Designing a minibinder against an IS200/IS605 family transposase

A tryptophan marks one end of the binding site on this IS200/IS605 family transposase from Bacteroidota, in a loop that leads into an exposed strand. All structures and outcomes here are computed rather than measured, so the predicted effects on binding may be mistaken.

Target sequence: MANTYTQIHIQIVVAVKYRQALILPEWKERLHQYITGIVQNHKHKMLAINSMPDHLHFFFGMRPHQSISDLMRIVSGDSSEWINQQSLTPRHFNWLGGYGAFSYRKSSVPTMINYILNQEKHHQKKTFLTEYRELLEEFEIEYNEQYIFKLPE

Starting binder sequence: RSIDDASVDQLAELMRLMNSSADEKLERLLENGEDEPVMVFGFRPDYVESVRQGKDIEEAKQYLKTAEEYLEENDPELFEEFMEIVNR

Structure prediction before any mutation:
Amino acid sequence: MANTYTQIHIQIVVAVKYRQALILPEWKERLHQYITGIVQNHKHKMLAINSMPDHLHFFFGMRPHQSISDLMRIVSGDSSEWINQQSLTPRHFNWLGGYGAFSYRKSSVPTMINYILNQEKHHQKKTFLTEYRELLEEFEIEYNEQYIFKLPE
Amino acid sequence: RSIDDASVDQLAELMRLMNSSADEKLERLLENGEDEPVMVFGFRPDYVESVRQGKDIEEAKQYLKTAEEYLEENDPELFEEFMEIVNR
């Protein structure tokens, strides 16, 4: 049976509660793999994931069978429980309750993957609220600057 | 009136409004096969309830102020609904 698939391309930004820098370099890749498993077990397609000590970005192809609210309830709940069960942090880990979600054109997918994978270069030790406001401002500017970056020099 | 003056019930109602709008916008993109960029804000349901019970109020207000600034510039219809709750 042939199916026509419709999906949208979504970046999620979520921060650690109290903006604590609890996502440490020595285990963050395990967290990324765990979240990737959740997203793909729910039949979405993970495209990129990265984190700073106090927040995480992931970018995925979202399919229509599930709302963003429901997916985020599952991702946030299961990943925080996993972190705490693994005793990866010196304090109880929790996510901030709010998150941002940004949809992108399919043509922007390669650029957004690169942006997410290079987060360390841009946002060392920024607070979530600072980065969240910058994403609000950069959303429209980023498209224009992406065209500039594609030109050879 | 401002978000700083909002009751916990108003804060929770604003957060639920944002969740409903987020779900609706993304569902509409999928239904229509549209590829235009949108930005939405969401809140976990347990966080919404904890704010209604009086926890994390200042954090929730900061989130909602950021959303307010964005909506004023980018989604005037939702901004009007948002401010109706704030000004209640």

The 88-residue binder lays its own strand alongside the target's, with backbone hydrogen bonds running from target S103 to G97, near the tryptophan, W95. Its first helix covers target I8, I10 and I68. Each round is compared with the baseline, the best design so far.

Round 1 combines L29R, D56Y and Y63F. Binder L29 rests on target I8, D56 forms a salt bridge with target K17, and Y63 lies against target L96 and G98. The set is predicted to be harmless, with no clear gain, and the baseline stands. R29 hydrogen-bonds to target S103, Y56 packs against K17, and F63 keeps the tyrosine's contacts. Binder D23 loses its hydrogen bonds to target S69, so gains and losses may cancel.

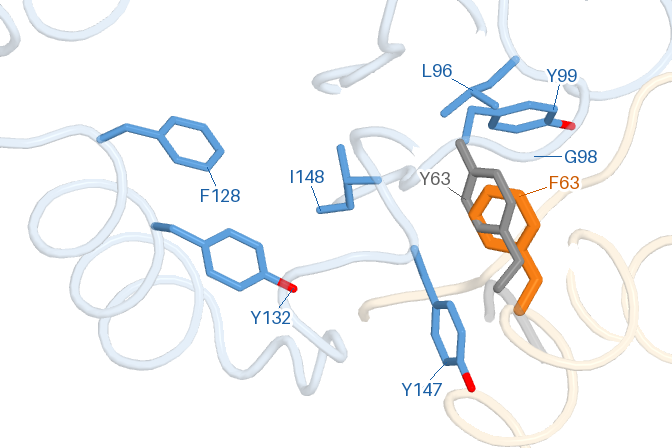
Y63F near target L96, G98 and Y147, with the old side chain gray, the new one orange and target residues blue. Each close-up shows one of several predicted models, with close polar atoms joined by dashes; only those that persist from model to model count as bonds in the text.

Round 2 makes the single swap Y47F in the binder's second helix, where the tyrosine sits against target G97. This is predicted to be very harmful, and no reliable binding pose emerges. Only a hydroxyl is removed, and the contacts do not explain why it matters.

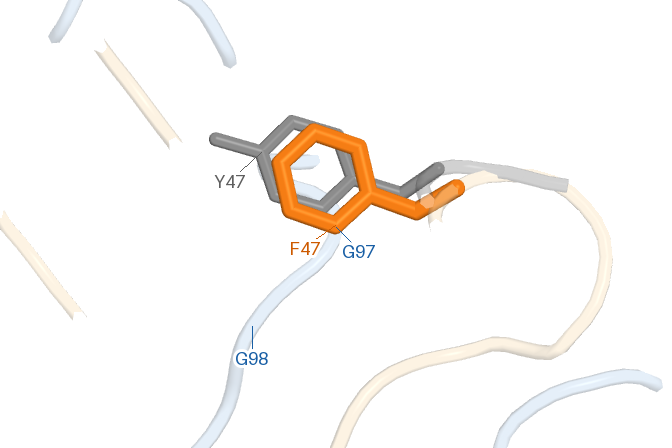
Y47F beside target G97 and G98.

In round 3, N19H replaces a first-helix asparagine that just grazes target S69. The swap is predicted to be severely harmful, leaving no trustworthy pose. The larger ring may crowd this edge of the interface, though so faint a contact offers little evidence.

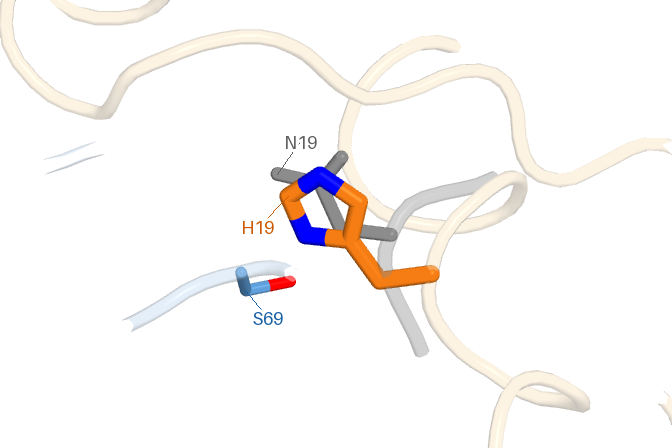
An overlay of N19H near target S69.

Round 4 tries D23P. The first-helix aspartate touches target S67 and hydrogen-bonds to S69, including its backbone. A strongly harmful effect is predicted. The binder docks differently, with P23 against target I141 and E142. Proline's side chain cannot make those hydrogen bonds, and it may also distort the helix.

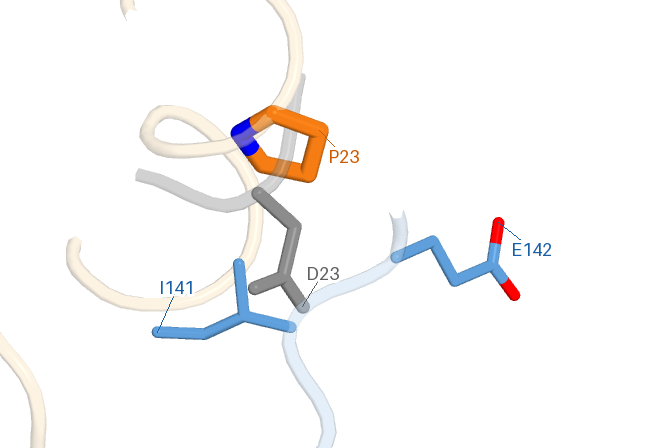
An overlay of D23P with target I141 and E142.

Round 5 brings together D23L, L29E and E59Q, changing the binder residues that meet target S67 and S69, I8, and L96, respectively. The trio is predicted to be very harmful, and the complex cannot be modelled with confidence. Leucine offers S69 no polar partner, and glutamate puts a charge beside nonpolar I8, but the causes cannot be separated.

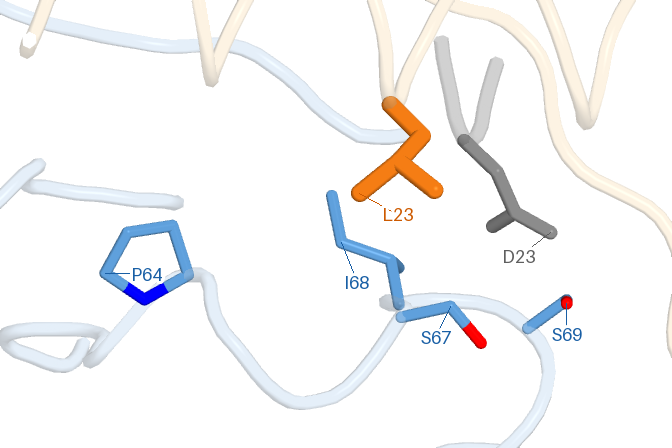
D23L near target S67, I68 and S69.

Round 6 applies L26I, L30F and E36H. Binder L26 covers target I8, I10 and I68, L30 covers target T6, Q7, I8 and P64, and E36 forms a salt bridge with target R105. Together they are predicted to be harmful. In a different pose, I26 meets target L136, I141 and I148, F30 meets F128, L129, Y132 and I148, and H36 pairs its backbone with G98. The reshaped side chains may fit the original hydrophobic patch less well, though the missing salt bridge could contribute.

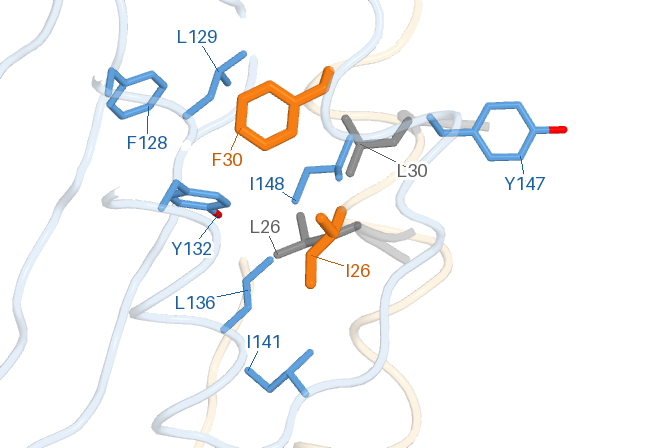
An overlay of L30F and L26I with target F128, Y132, L136, I141 and I148.

Round 7 introduces V38L, F43Y and T66G. On the binder's strand, V38 hydrogen-bonds through its backbone to target S103 and F43 lies over target G98, while T66, in the third helix, has no lasting target contact. The combination is predicted to be helpful, and all three swaps enter the baseline. L38 and Y43 keep their predecessors' contacts, and G66 brushes target Y147. Binder E36 gains a backbone hydrogen bond to S103, F41 reaches target I148, and R44 reaches W95. The strand may be better seated, but no one swap can take the credit.

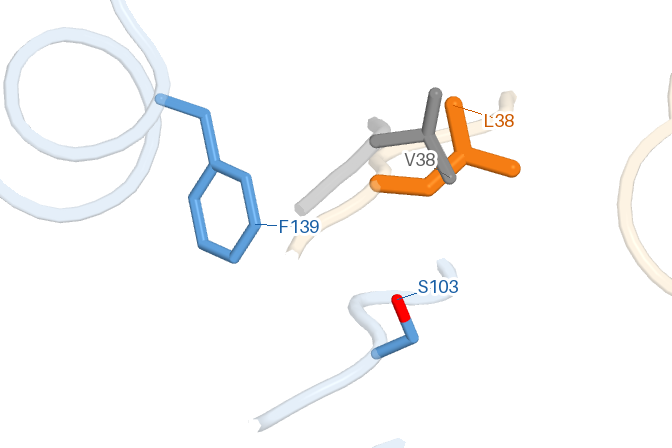
V38L beside target S103 and F139.

Round 8 tests E34F in the loop before the binder's strand, where the glutamate only skims target I8. The change is predicted to be highly harmful, with no credible pose. A large aromatic ring in place of a charged group may disturb the loop, but the contacts give no clear cause.

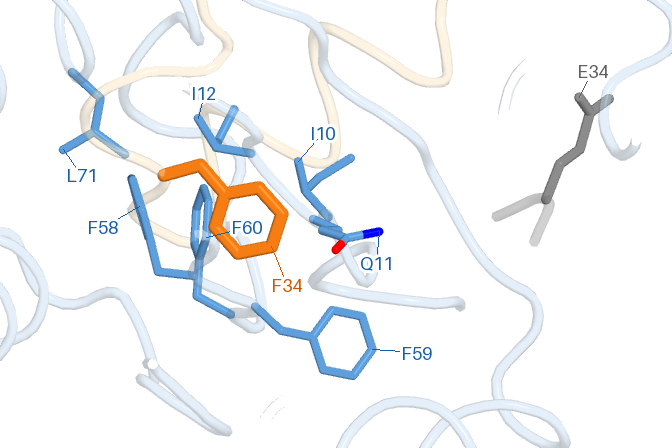
An overlay of E34F with target I10, I12, F58 and F60.

Round 9 groups D23N, L30I and P37L. Binder D23 hydrogen-bonds to target I68 and S69, L30 contacts target Q7, I8 and P64, and P37 rests on target R105 and F139. The group is predicted to be very harmful, and no dependable pose is found. Isoleucine's branching may suit the helix poorly, or losing proline may loosen the approach to the strand.

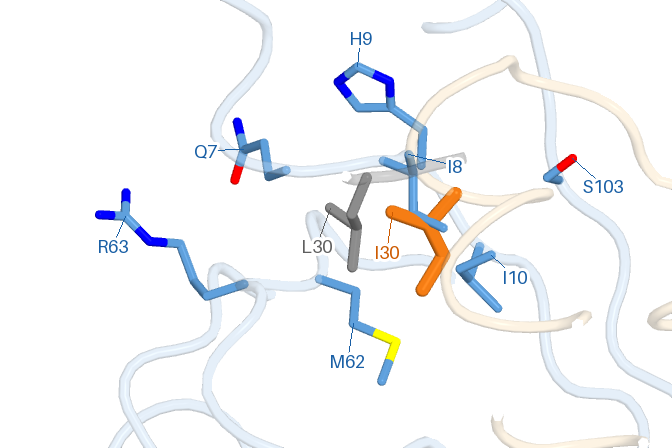
An overlay of L30I with target Q7, I8 and M62.

Round 10 makes one swap, R44H, just past the binder's strand. The arginine lies against target S76, W95 and G97 and hydrogen-bonds to the backbones of W95, L96 and G97. Histidine is predicted to be helpful and joins the baseline. It gives up W95 but keeps the bonds to L96 and G97, adds a hydrogen bond to S76, and packs against Y99. A compact polar ring probably fits this recess better than a long, flexible, charged chain.

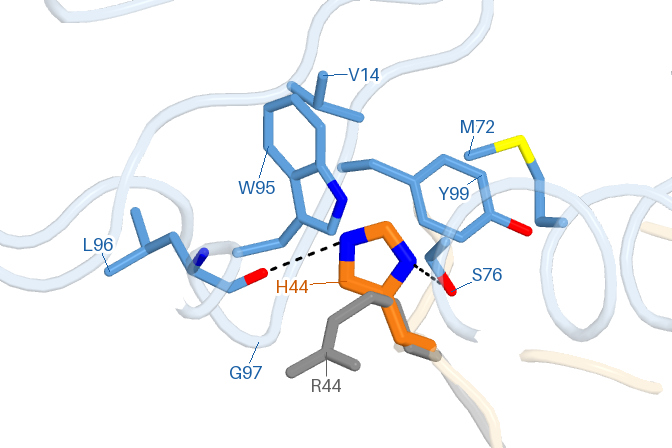
R44H among target S76, W95, L96, G97 and Y99.

Round 11 combines D23N, K55G and Y63L. Binder D23 touches target S67 and hydrogen-bonds to I68 and S69, loop residue K55 makes no stable contact, and Y63 meets target L96, G97, Y147 and I148. These swaps are predicted to be helpful, and all are carried forward. N23 retains the bonds to S69, L63 keeps only L96 and G97, and G55 stays clear of the target. Binder L26, P37 and V40 gain packing on target I10, I141 and A101, respectively, although D35 and M39 lose contacts. The source of the gain is unresolved, but asparagine can evidently serve at 23, which points to L30I or P37L as the trouble in round 9.

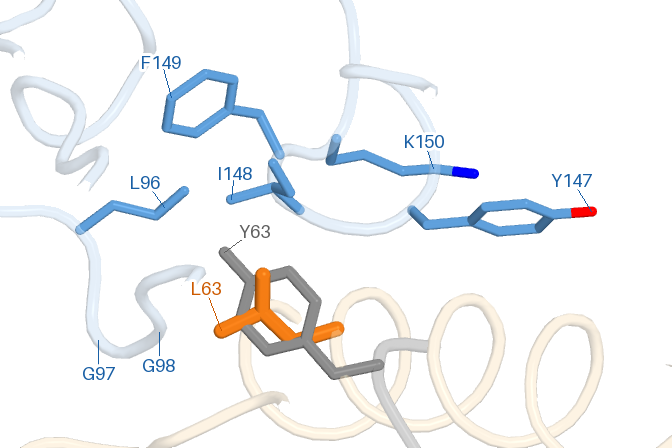
Y63L near target L96, G97, Y147 and I148.

Round 12 tries L38K, F41L and L63I. Binder L38 pairs with target S103, F41 leans on target Y147, and L63 touches target L96 and G97. The prediction is strongly harmful. The binder is repositioned, with K38 pairing to G97 and Y99, L41 on A101, and I63 on I8. Backbone bonds can form with most residues, so the side chains probably help decide how the strands line up.

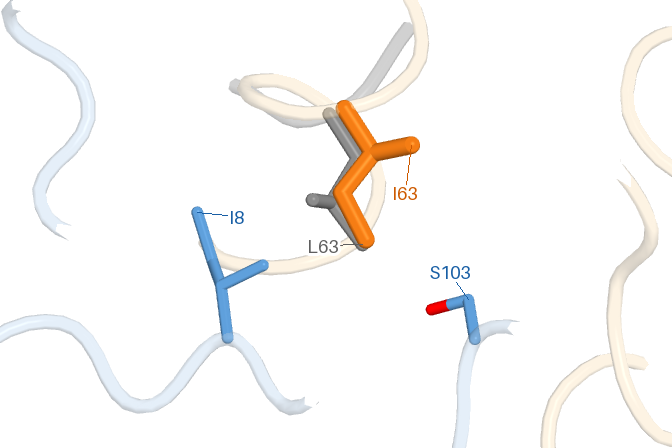
An overlay of L63I with target I8 and S103.

Round 13 places M39P in the binder's strand, where methionine packs against target F102. Proline is predicted to be very harmful. The pose slips, P39 lands on target Y99, and binder L26 and D35 lose their contacts with target I10, R105 and K106. Proline lacks a backbone NH and constrains the chain, which likely spoils the strand's geometry.

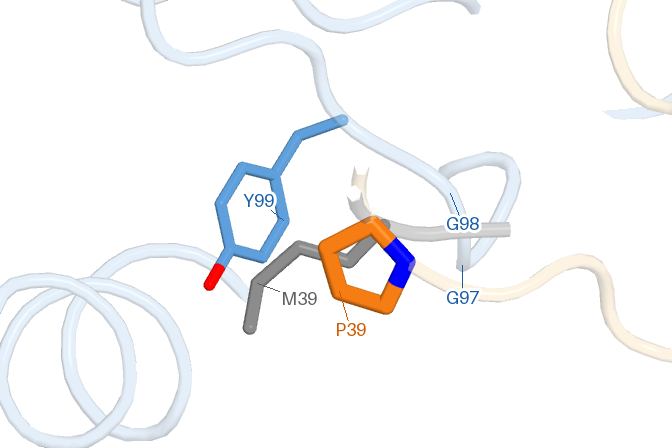
An overlay of M39P with target G97, G98 and Y99.

Round 14 examines L30M, at the first-helix leucine that contacts target Q7, I8 and P64. This swap is predicted to be harmless but no improvement, so the baseline keeps leucine. M30 holds I8 and P64 and trades Q7 for M62 and R63, while binder L26 loses target I10. A flexible nonpolar chain seems able to adapt to this surface.

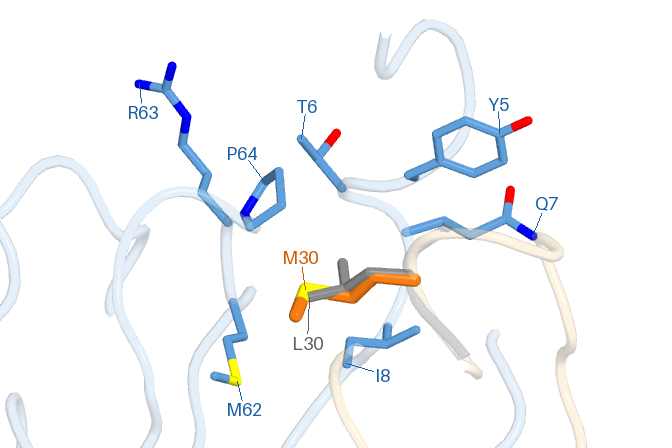
L30M near target I8, M62, R63 and P64.

Round 15 joins E34F, L38A and F41L. Binder E34 grazes target I8, L38 pairs with target S103, and F41 contacts target Y147. The set is predicted to be severely harmful and yields no convincing pose. E34F had this effect alone in round 8, so little can be concluded about the smaller strand side chains.

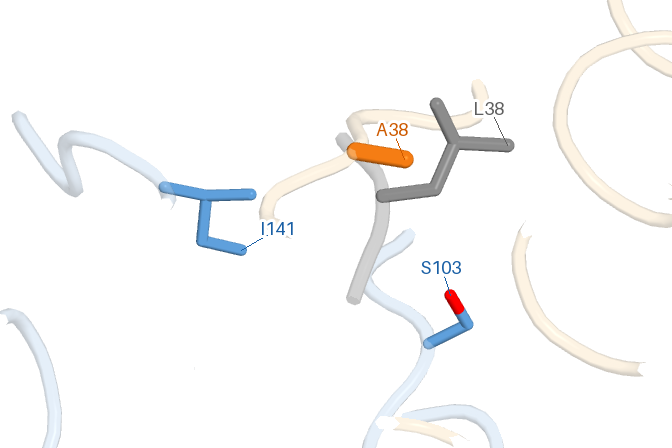
An overlay of L38A with target S103 and I141.

The best design overall comes from round 11 and carries D23N, V38L, F43Y, R44H, K55G, Y63L and T66G. It is predicted to bind far better than the start, with a confidently modelled interface.

Final binder sequence: RSIDDASVDQLAELMRLMNSSANEKLERLLENGEDEPLMVFGYHPDYVESVRQGGDIEEAKQLLKGAEEYLEENDPELFEEFMEIVNR

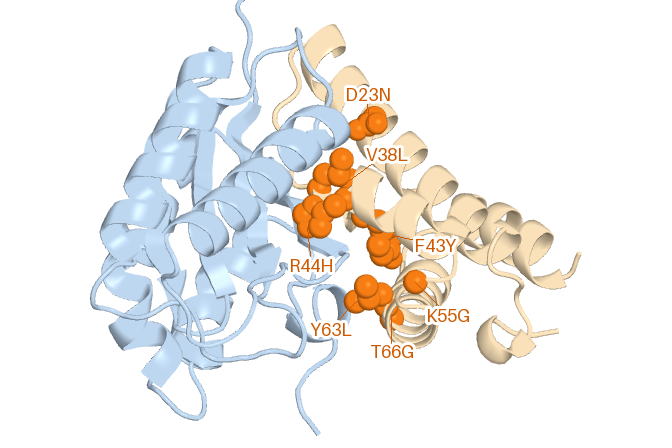
The final complex, with the target pale blue, the binder pale orange and side chains that differ from the start as orange spheres.

For this target, the predictions favor a regular binder strand whose positions 38, 40, 42 and 44 pair with the backbones of target S103, A101, Y99 and G97. The preferred strand has leucine at 38, methionine at 39 against F102, and aromatic rings at 41 and 43, although most of these choices are not tested singly. The clearest gain is histidine at 44, beside target S76 and Y99, and tyrosine is strongly preferred to phenylalanine at 47.

On the first helix, the models favor a small hydrogen-bonding side chain at 23, asparagine or aspartate, facing target S69. The patch around target I8 suits leucine at 26 and leucine or methionine at 30, while leucine or an aromatic ring can serve at 63 against target L96. The predictions argue against proline at 23 or 39, histidine at 19 and phenylalanine at 34. Isoleucine at 26, 30 or 63, phenylalanine at 30, lysine or alanine at 38 and leucine at 41 are also suspect, though they appear only alongside other swaps.